# Sequence variation in a nanobody against a phage gp6-like connector

The target is a phage gp6-like head-tail connector protein from Bacillota: MEKEELKLYLRVDGSEEDSLITALQMSAEEYLTKEGINKDYTKELYKLAIKLLVVQWYEYRAVVLFENNCMHQLPYNLDAIITQLKKV

The starting binder is a nanobody of 126 residues: QVQLVESGGGLVQPGGSLRLSCAASGFSFDSYILYELGWFRQAPGQGLEAVAAIFTAGDRAYYADSVKGRFTISRDNSKNTLYLQMNSLRAEDTAVYYCAAGDVYYPGGIEDFQYWGQGTLVTVSS

The site is largely helical. The target presents nonpolar side chains at Leu20, Ala23, Leu24, Leu65 and Phe66, further aromatic rings at Tyr31, Trp57 and Tyr58, and charges at Glu17, Glu30, Lys34, Glu59 and Arg61.

All structures and binding outcomes here are computed by a model, not measured. Each candidate is compared with its parent, the best design so far. Numbering is sequential along each chain and follows no antibody scheme, and every mutation is in the binder.

## 1. Gly58 to Val and Tyr105 to Arg

Gly58 in CDR2, which grazes target Ser19 and Leu20, becomes Val, while Tyr105 in CDR3, which rests on target Tyr31, becomes Arg. Predicted binding is far weaker, and the model finds no reliable complex. Crowding at 58 or lost ring packing at 105 could be responsible.

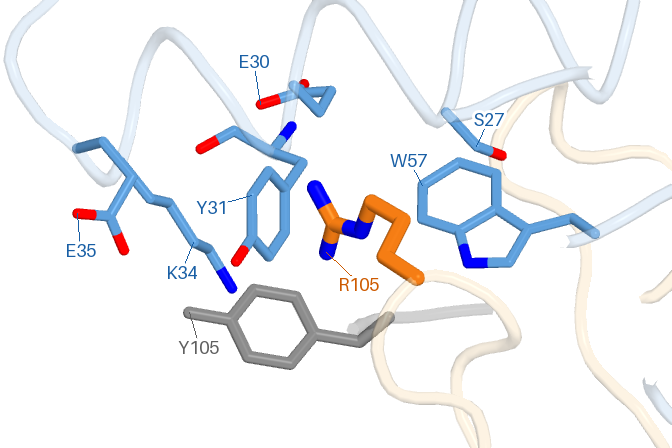
Tyr105 to Arg (old side chain gray, new orange), with target Ser27, Tyr31 and Lys34 among the residues in blue. Each close-up shows one of several predicted models, with close polar atoms joined by dashes; a bond that most other predictions lack is treated as absent in the text.

## 2. Arg60 to Asn

Arg60 in CDR2 forms salt bridges with target Glu17 and Glu59, lies against target Leu20 and Tyr58, and hydrogen-bonds to that tyrosine's backbone and side chain. With Asn here, the candidate ranks far worse. It cannot be placed with confidence, probably because a short, neutral amide supplies neither the reach nor the charge of Arg.

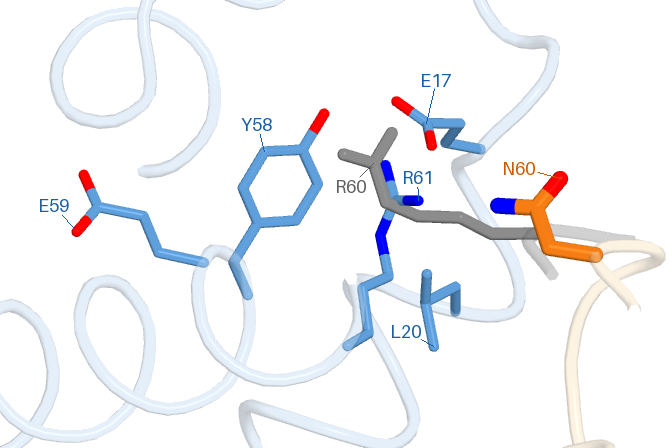
Arg60 to Asn, with target Glu17, Leu20, Tyr58 and Glu59.

## 3. Gly58 to Leu and Asp112 to Tyr

Leu replaces Gly58 beside target Ser19 and Leu20, and Tyr replaces Asp112, a CDR3 residue salt-bridged to target Arg61. Predicted binding is greatly reduced. No dependable structure emerges, and the effect of bulk at 58 cannot be separated from that of removing the charge pair.

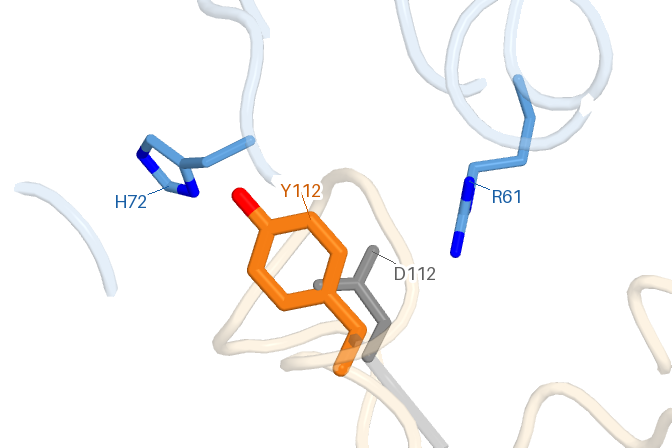
Asp112 to Tyr, with target Arg61 and His72.

## 4. Ala57 to Val and Tyr105 to Ile

Ala57 in CDR2, which only brushes target Ser19, Leu20 and Ala23, becomes Val, and Tyr105, on target Tyr31, becomes Ile. The candidate is predicted to bind more tightly and becomes the parent.

Val57 packs against the residues Ala only brushed, while Ile105 contacts target Ser27, Tyr31 and Lys34. Branched nonpolar side chains appear to fit this helical surface, though neither mutation can be credited alone. Binder Asp103 also comes near the like charge of target Glu30.

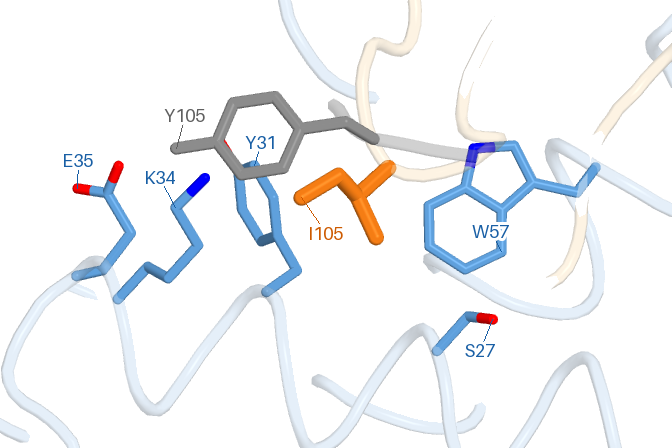
Tyr105 to Ile, with target Ser27, Tyr31 and Lys34.

## 5. Leu34 to His

Leu34 in CDR1 sits against target Ala23 and Leu24. Changing it to His weakens predicted binding. His34 keeps only target Ala23, suggesting that a polar ring suits this nonpolar patch less well. Binder Val57 also loses target Ala23, and binder Ile105 trades target Tyr31 for Glu30.

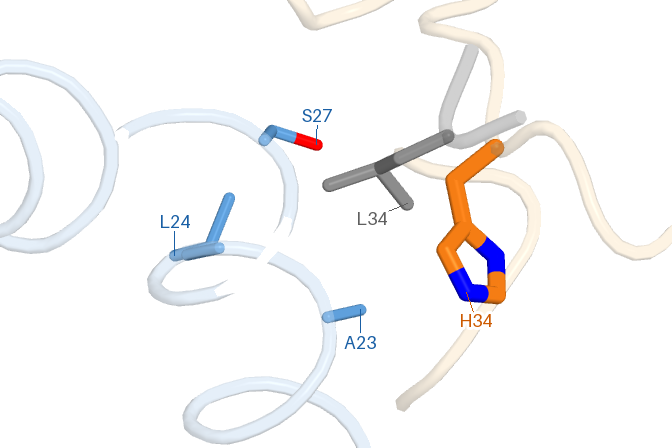
Leu34 to His, with target Ala23, Leu24 and Ser27.

## 6. Pro107 to Ile

Pro107 in CDR3 makes only glancing contact with target Trp57, Arg61 and Val64. With Ile in its place, predicted binding is improved, and the mutation is carried forward. The backbone at 107 now hydrogen-bonds to target Arg61, while binder Ile105 and Tyr106 gain packing against target Glu30 and Lys34, respectively. Removing the proline ring may let the loop settle closer.

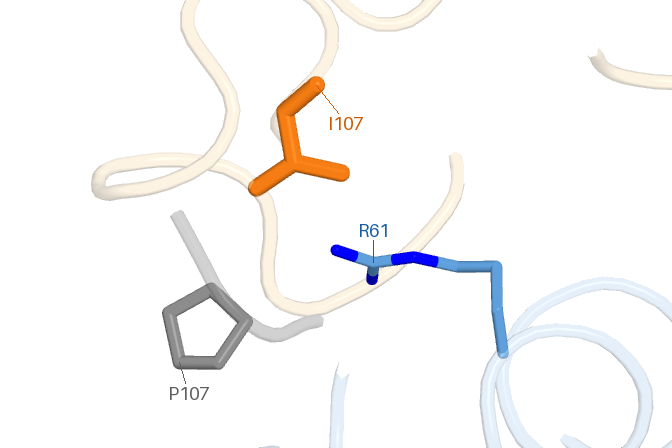
Pro107 to Ile beside target Arg61, with the old binder overlaid on the new pose.

## 7. Asp103 to Lys

Asp103 in CDR3 lies near the similarly negative target Glu30, and Lys reverses its charge. Predicted binding is essentially unchanged, so the parent stays. Lys103 finds no stable partner. Binder Ile107 gains packing and Asp112 regains its salt bridge, but binder Ile105 loses target Lys34 and Trp57, so the effects may cancel.

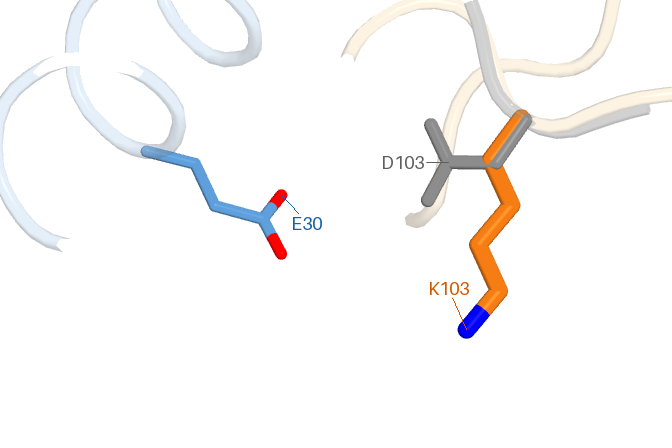
Asp103 to Lys, with target Glu30.

## 8. Tyr106 to Asp

Tyr106 in CDR3 leans on target Lys34. The Asp candidate ranks about level with the parent and is not adopted. Asp106 forms a salt bridge with the same lysine, which plausibly compensates for the lost ring contact.

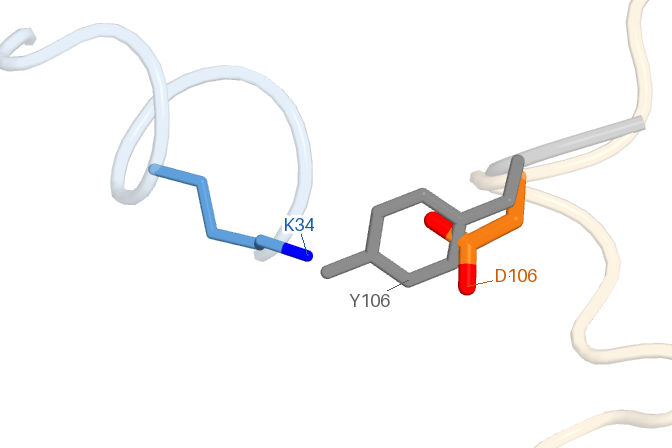
Tyr106 to Asp, with target Lys34.

## 9. Arg60 to Pro

In this parent, Arg60 pairs with target Glu17, contacts target Leu20 and hydrogen-bonds to target Tyr58. The Pro candidate is predicted to bind more weakly. Pro60 packs against target Glu17 and Leu20 but has no charge or hydrogen-bond donor, which likely explains the decline.

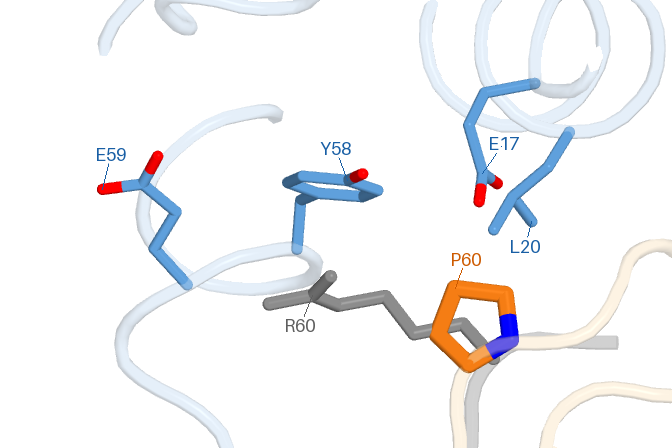
Arg60 to Pro, with target Glu17, Leu20, Tyr58 and Glu59.

## 10. Gly109 to Pro

Gly109 in CDR3 skims target Val64 and Gln73. Introducing Pro reduces predicted binding. Although Pro109 meets target Tyr31, Leu53, Gln56 and Leu74, the binder shifts and its Ile105 loses target Trp57. A stiffer loop may cost more than the new packing returns.

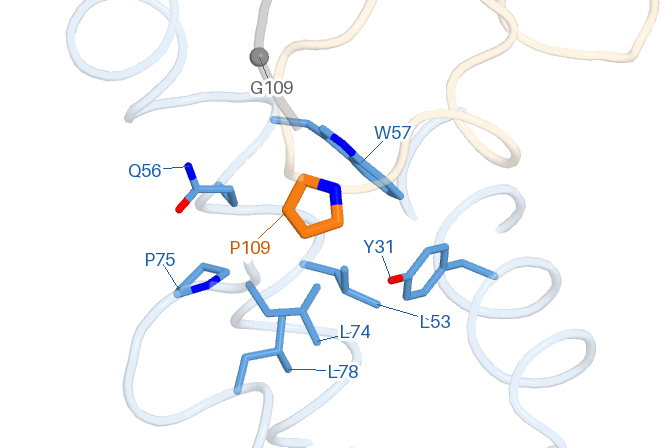
Gly109 to Pro near target Tyr31, Leu53, Gln56 and Leu74, with the old binder overlaid on the new pose.

## 11. Gly108 to Thr

The adjacent Gly108 also scarcely reaches target Val64 and Gln73. With Thr here, predicted binding is stronger, and this candidate becomes the parent. Thr108 packs against target Met71 and His72 and forms a main-chain hydrogen bond with the methionine's backbone. Binder Tyr62 adds contacts with target Trp57 and Tyr58, and binder Ile110 with target Leu65. Thr may both add surface and steady a flexible loop.

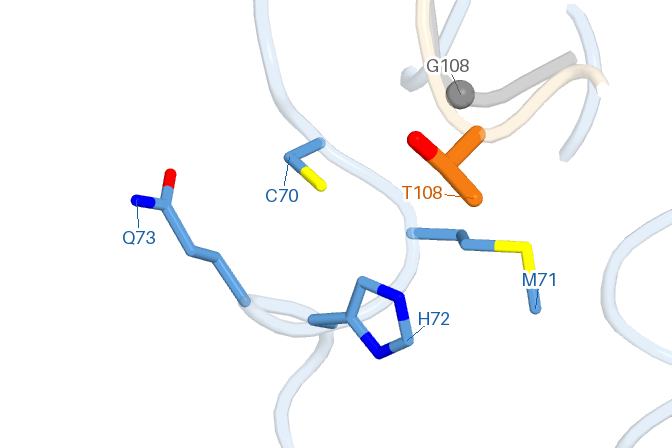
Gly108 to Thr, with target Cys70, Met71, His72 and Gln73.

## 12. Arg60 to Gly and Val104 to Ile

Arg60, now engaging target Leu20, Tyr58 and Glu59, becomes Gly, and Val104 in CDR3, against target Trp57, becomes Ile. The candidate is predicted to bind far worse. Ile104 keeps its contact, whereas Gly60 holds none and binder Phe55 loses target Leu24 and Trp57. Losing Arg is the likelier cause, though the mutations are not separated.

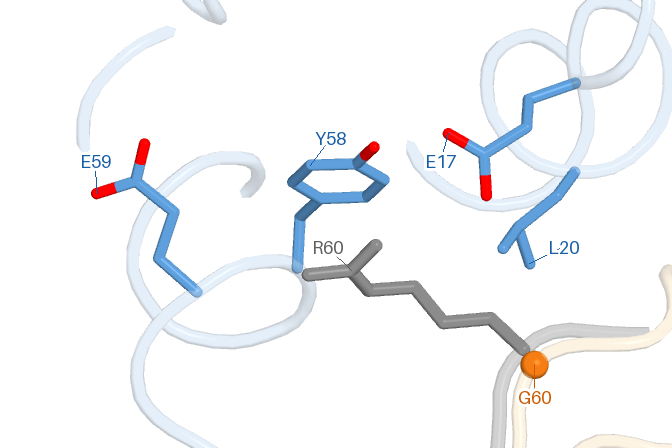
Arg60 to Gly, with target Glu17, Leu20, Tyr58 and Glu59.

## 13. Phe55 to Asn

Phe55 in CDR2 covers target Leu20, Leu24 and Trp57. Predicted binding falls sharply when Asn replaces it. The model offers no trustworthy arrangement, presumably because a small polar group cannot cover this hydrophobic patch.

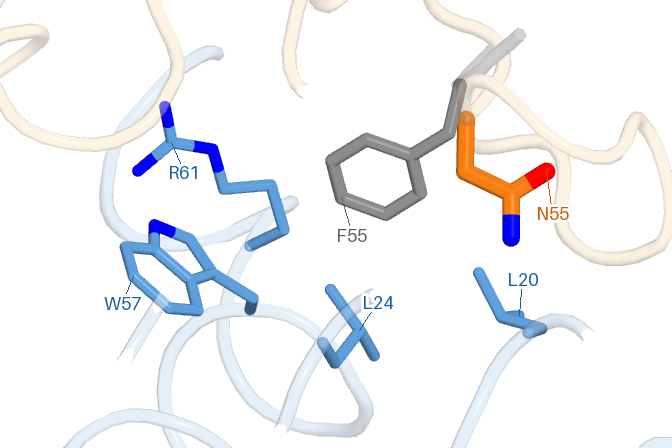
Phe55 to Asn, overlaid on the parent's pose, with target Leu20, Leu24 and Trp57.

## 14. Val57 to Gln

Val57 nestles against target Ser19, Leu20 and Ala23. The Gln candidate ranks far worse. Only the contact with target Ala23 survives, suggesting that a long polar side chain fits poorly where a compact nonpolar one sits well.

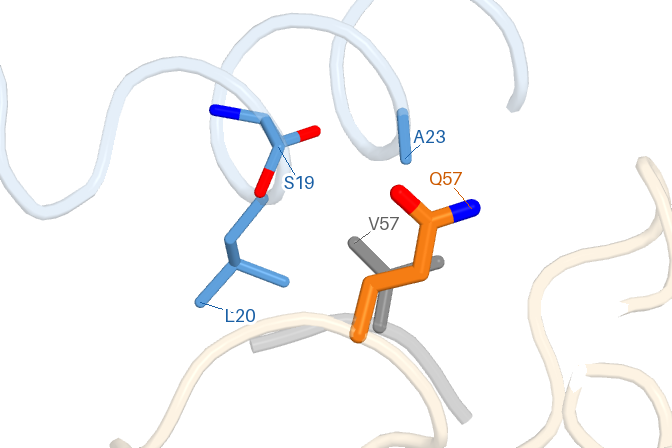
Val57 to Gln, with target Ser19, Leu20 and Ala23.

## 15. Thr108 to His

Thr108 touches target Met71 and His72 and bonds to the former's backbone. His leaves predicted binding about the same, and Thr is retained. His108 preserves those interactions, reaches target Tyr31 and hydrogen-bonds to target His72. The shared contacts seem to matter more than the additions.

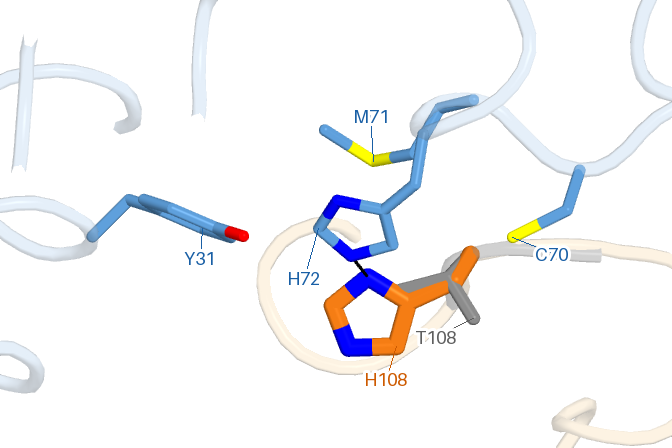
Thr108 to His, with target Tyr31, Met71 and His72.

## 16. Gly58 to Asp

Gly58 lies in faint contact with target Leu20. Mutating it to Asp makes predicted binding far weaker, with no reliable placement. Together with the Val and Leu candidates, which carry second mutations, this suggests that the position lacks room for a side chain or needs glycine's backbone freedom.

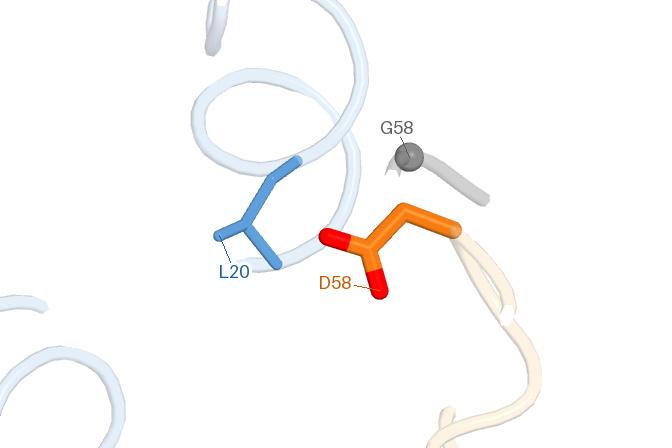
Gly58 to Asp, with target Leu20.

## 17. Tyr106 to His

Tyr106, still against target Lys34, is changed to His. This candidate is predicted to bind worse. His106 hardly reaches the lysine, apparently offering neither the packing of Tyr nor the charge pairing of Asp.

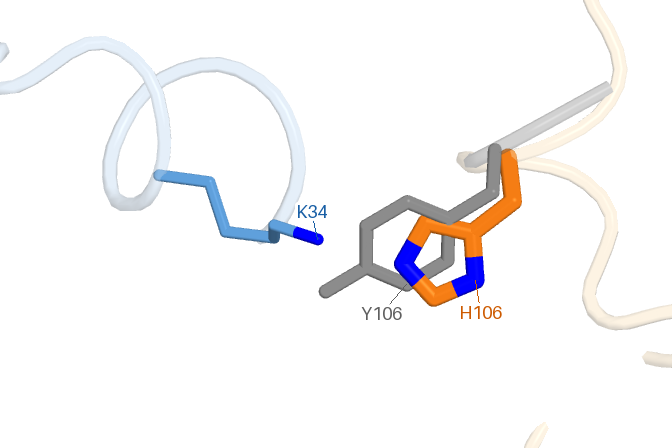
Tyr106 to His, with target Lys34.

## 18. Arg60 to Glu

Glu reverses the charge of Arg60, which pairs with target Glu59 and contacts target Leu20 and Tyr58. Predicted binding is greatly reduced. Glu60 still touches target Tyr58 but loses the hydrogen bonds and salt bridge, and repulsion from nearby target Glu17 probably adds to the cost.

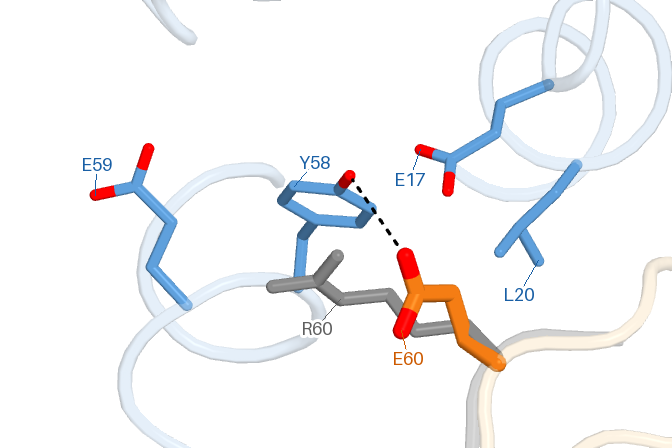
Arg60 to Glu, with target Glu17, Leu20, Tyr58 and Glu59.

## The resulting design

Candidate 11 is the best overall and is predicted to bind far better than the start. It carries Ala57 to Val, Tyr105 to Ile, Pro107 to Ile and Gly108 to Thr, and its interface is modelled with confidence.

Its sequence is: QVQLVESGGGLVQPGGSLRLSCAASGFSFDSYILYELGWFRQAPGQGLEAVAAIFTVGDRAYYADSVKGRFTISRDNSKNTLYLQMNSLRAEDTAVYYCAAGDVIYITGIEDFQYWGQGTLVTVSS

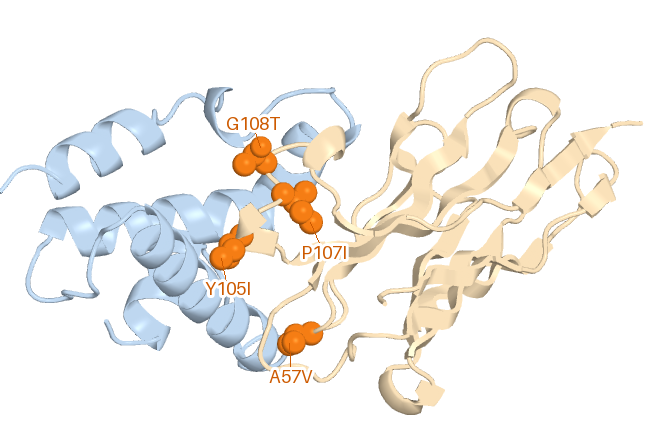
The final complex, with the target pale blue, the binder pale orange and side chains that differ from the start as orange spheres.

In CDR2, the predictions favor Phe55 on the hydrophobic patch, a compact nonpolar Val57, Gly58, and Arg60 for its positive charge and hydrogen bonds. Leu34 in CDR1 extends the nonpolar contact. Binder Glu36 and Tyr62 engage target Arg61, and framework Ala50 and Ala64 meet target Phe66, but these positions are untested.

In CDR3, they favor Ile105 (tested only alongside Val57), a residue at 106 that engages target Lys34 by packing or charge, Ile over Pro at 107, and Thr or His at 108 against target Met71 and His72. They disfavor polar replacements at binder positions 34, 55 and 57, a side chain at 58, loss of Arg60, His at 106 and Pro at 109.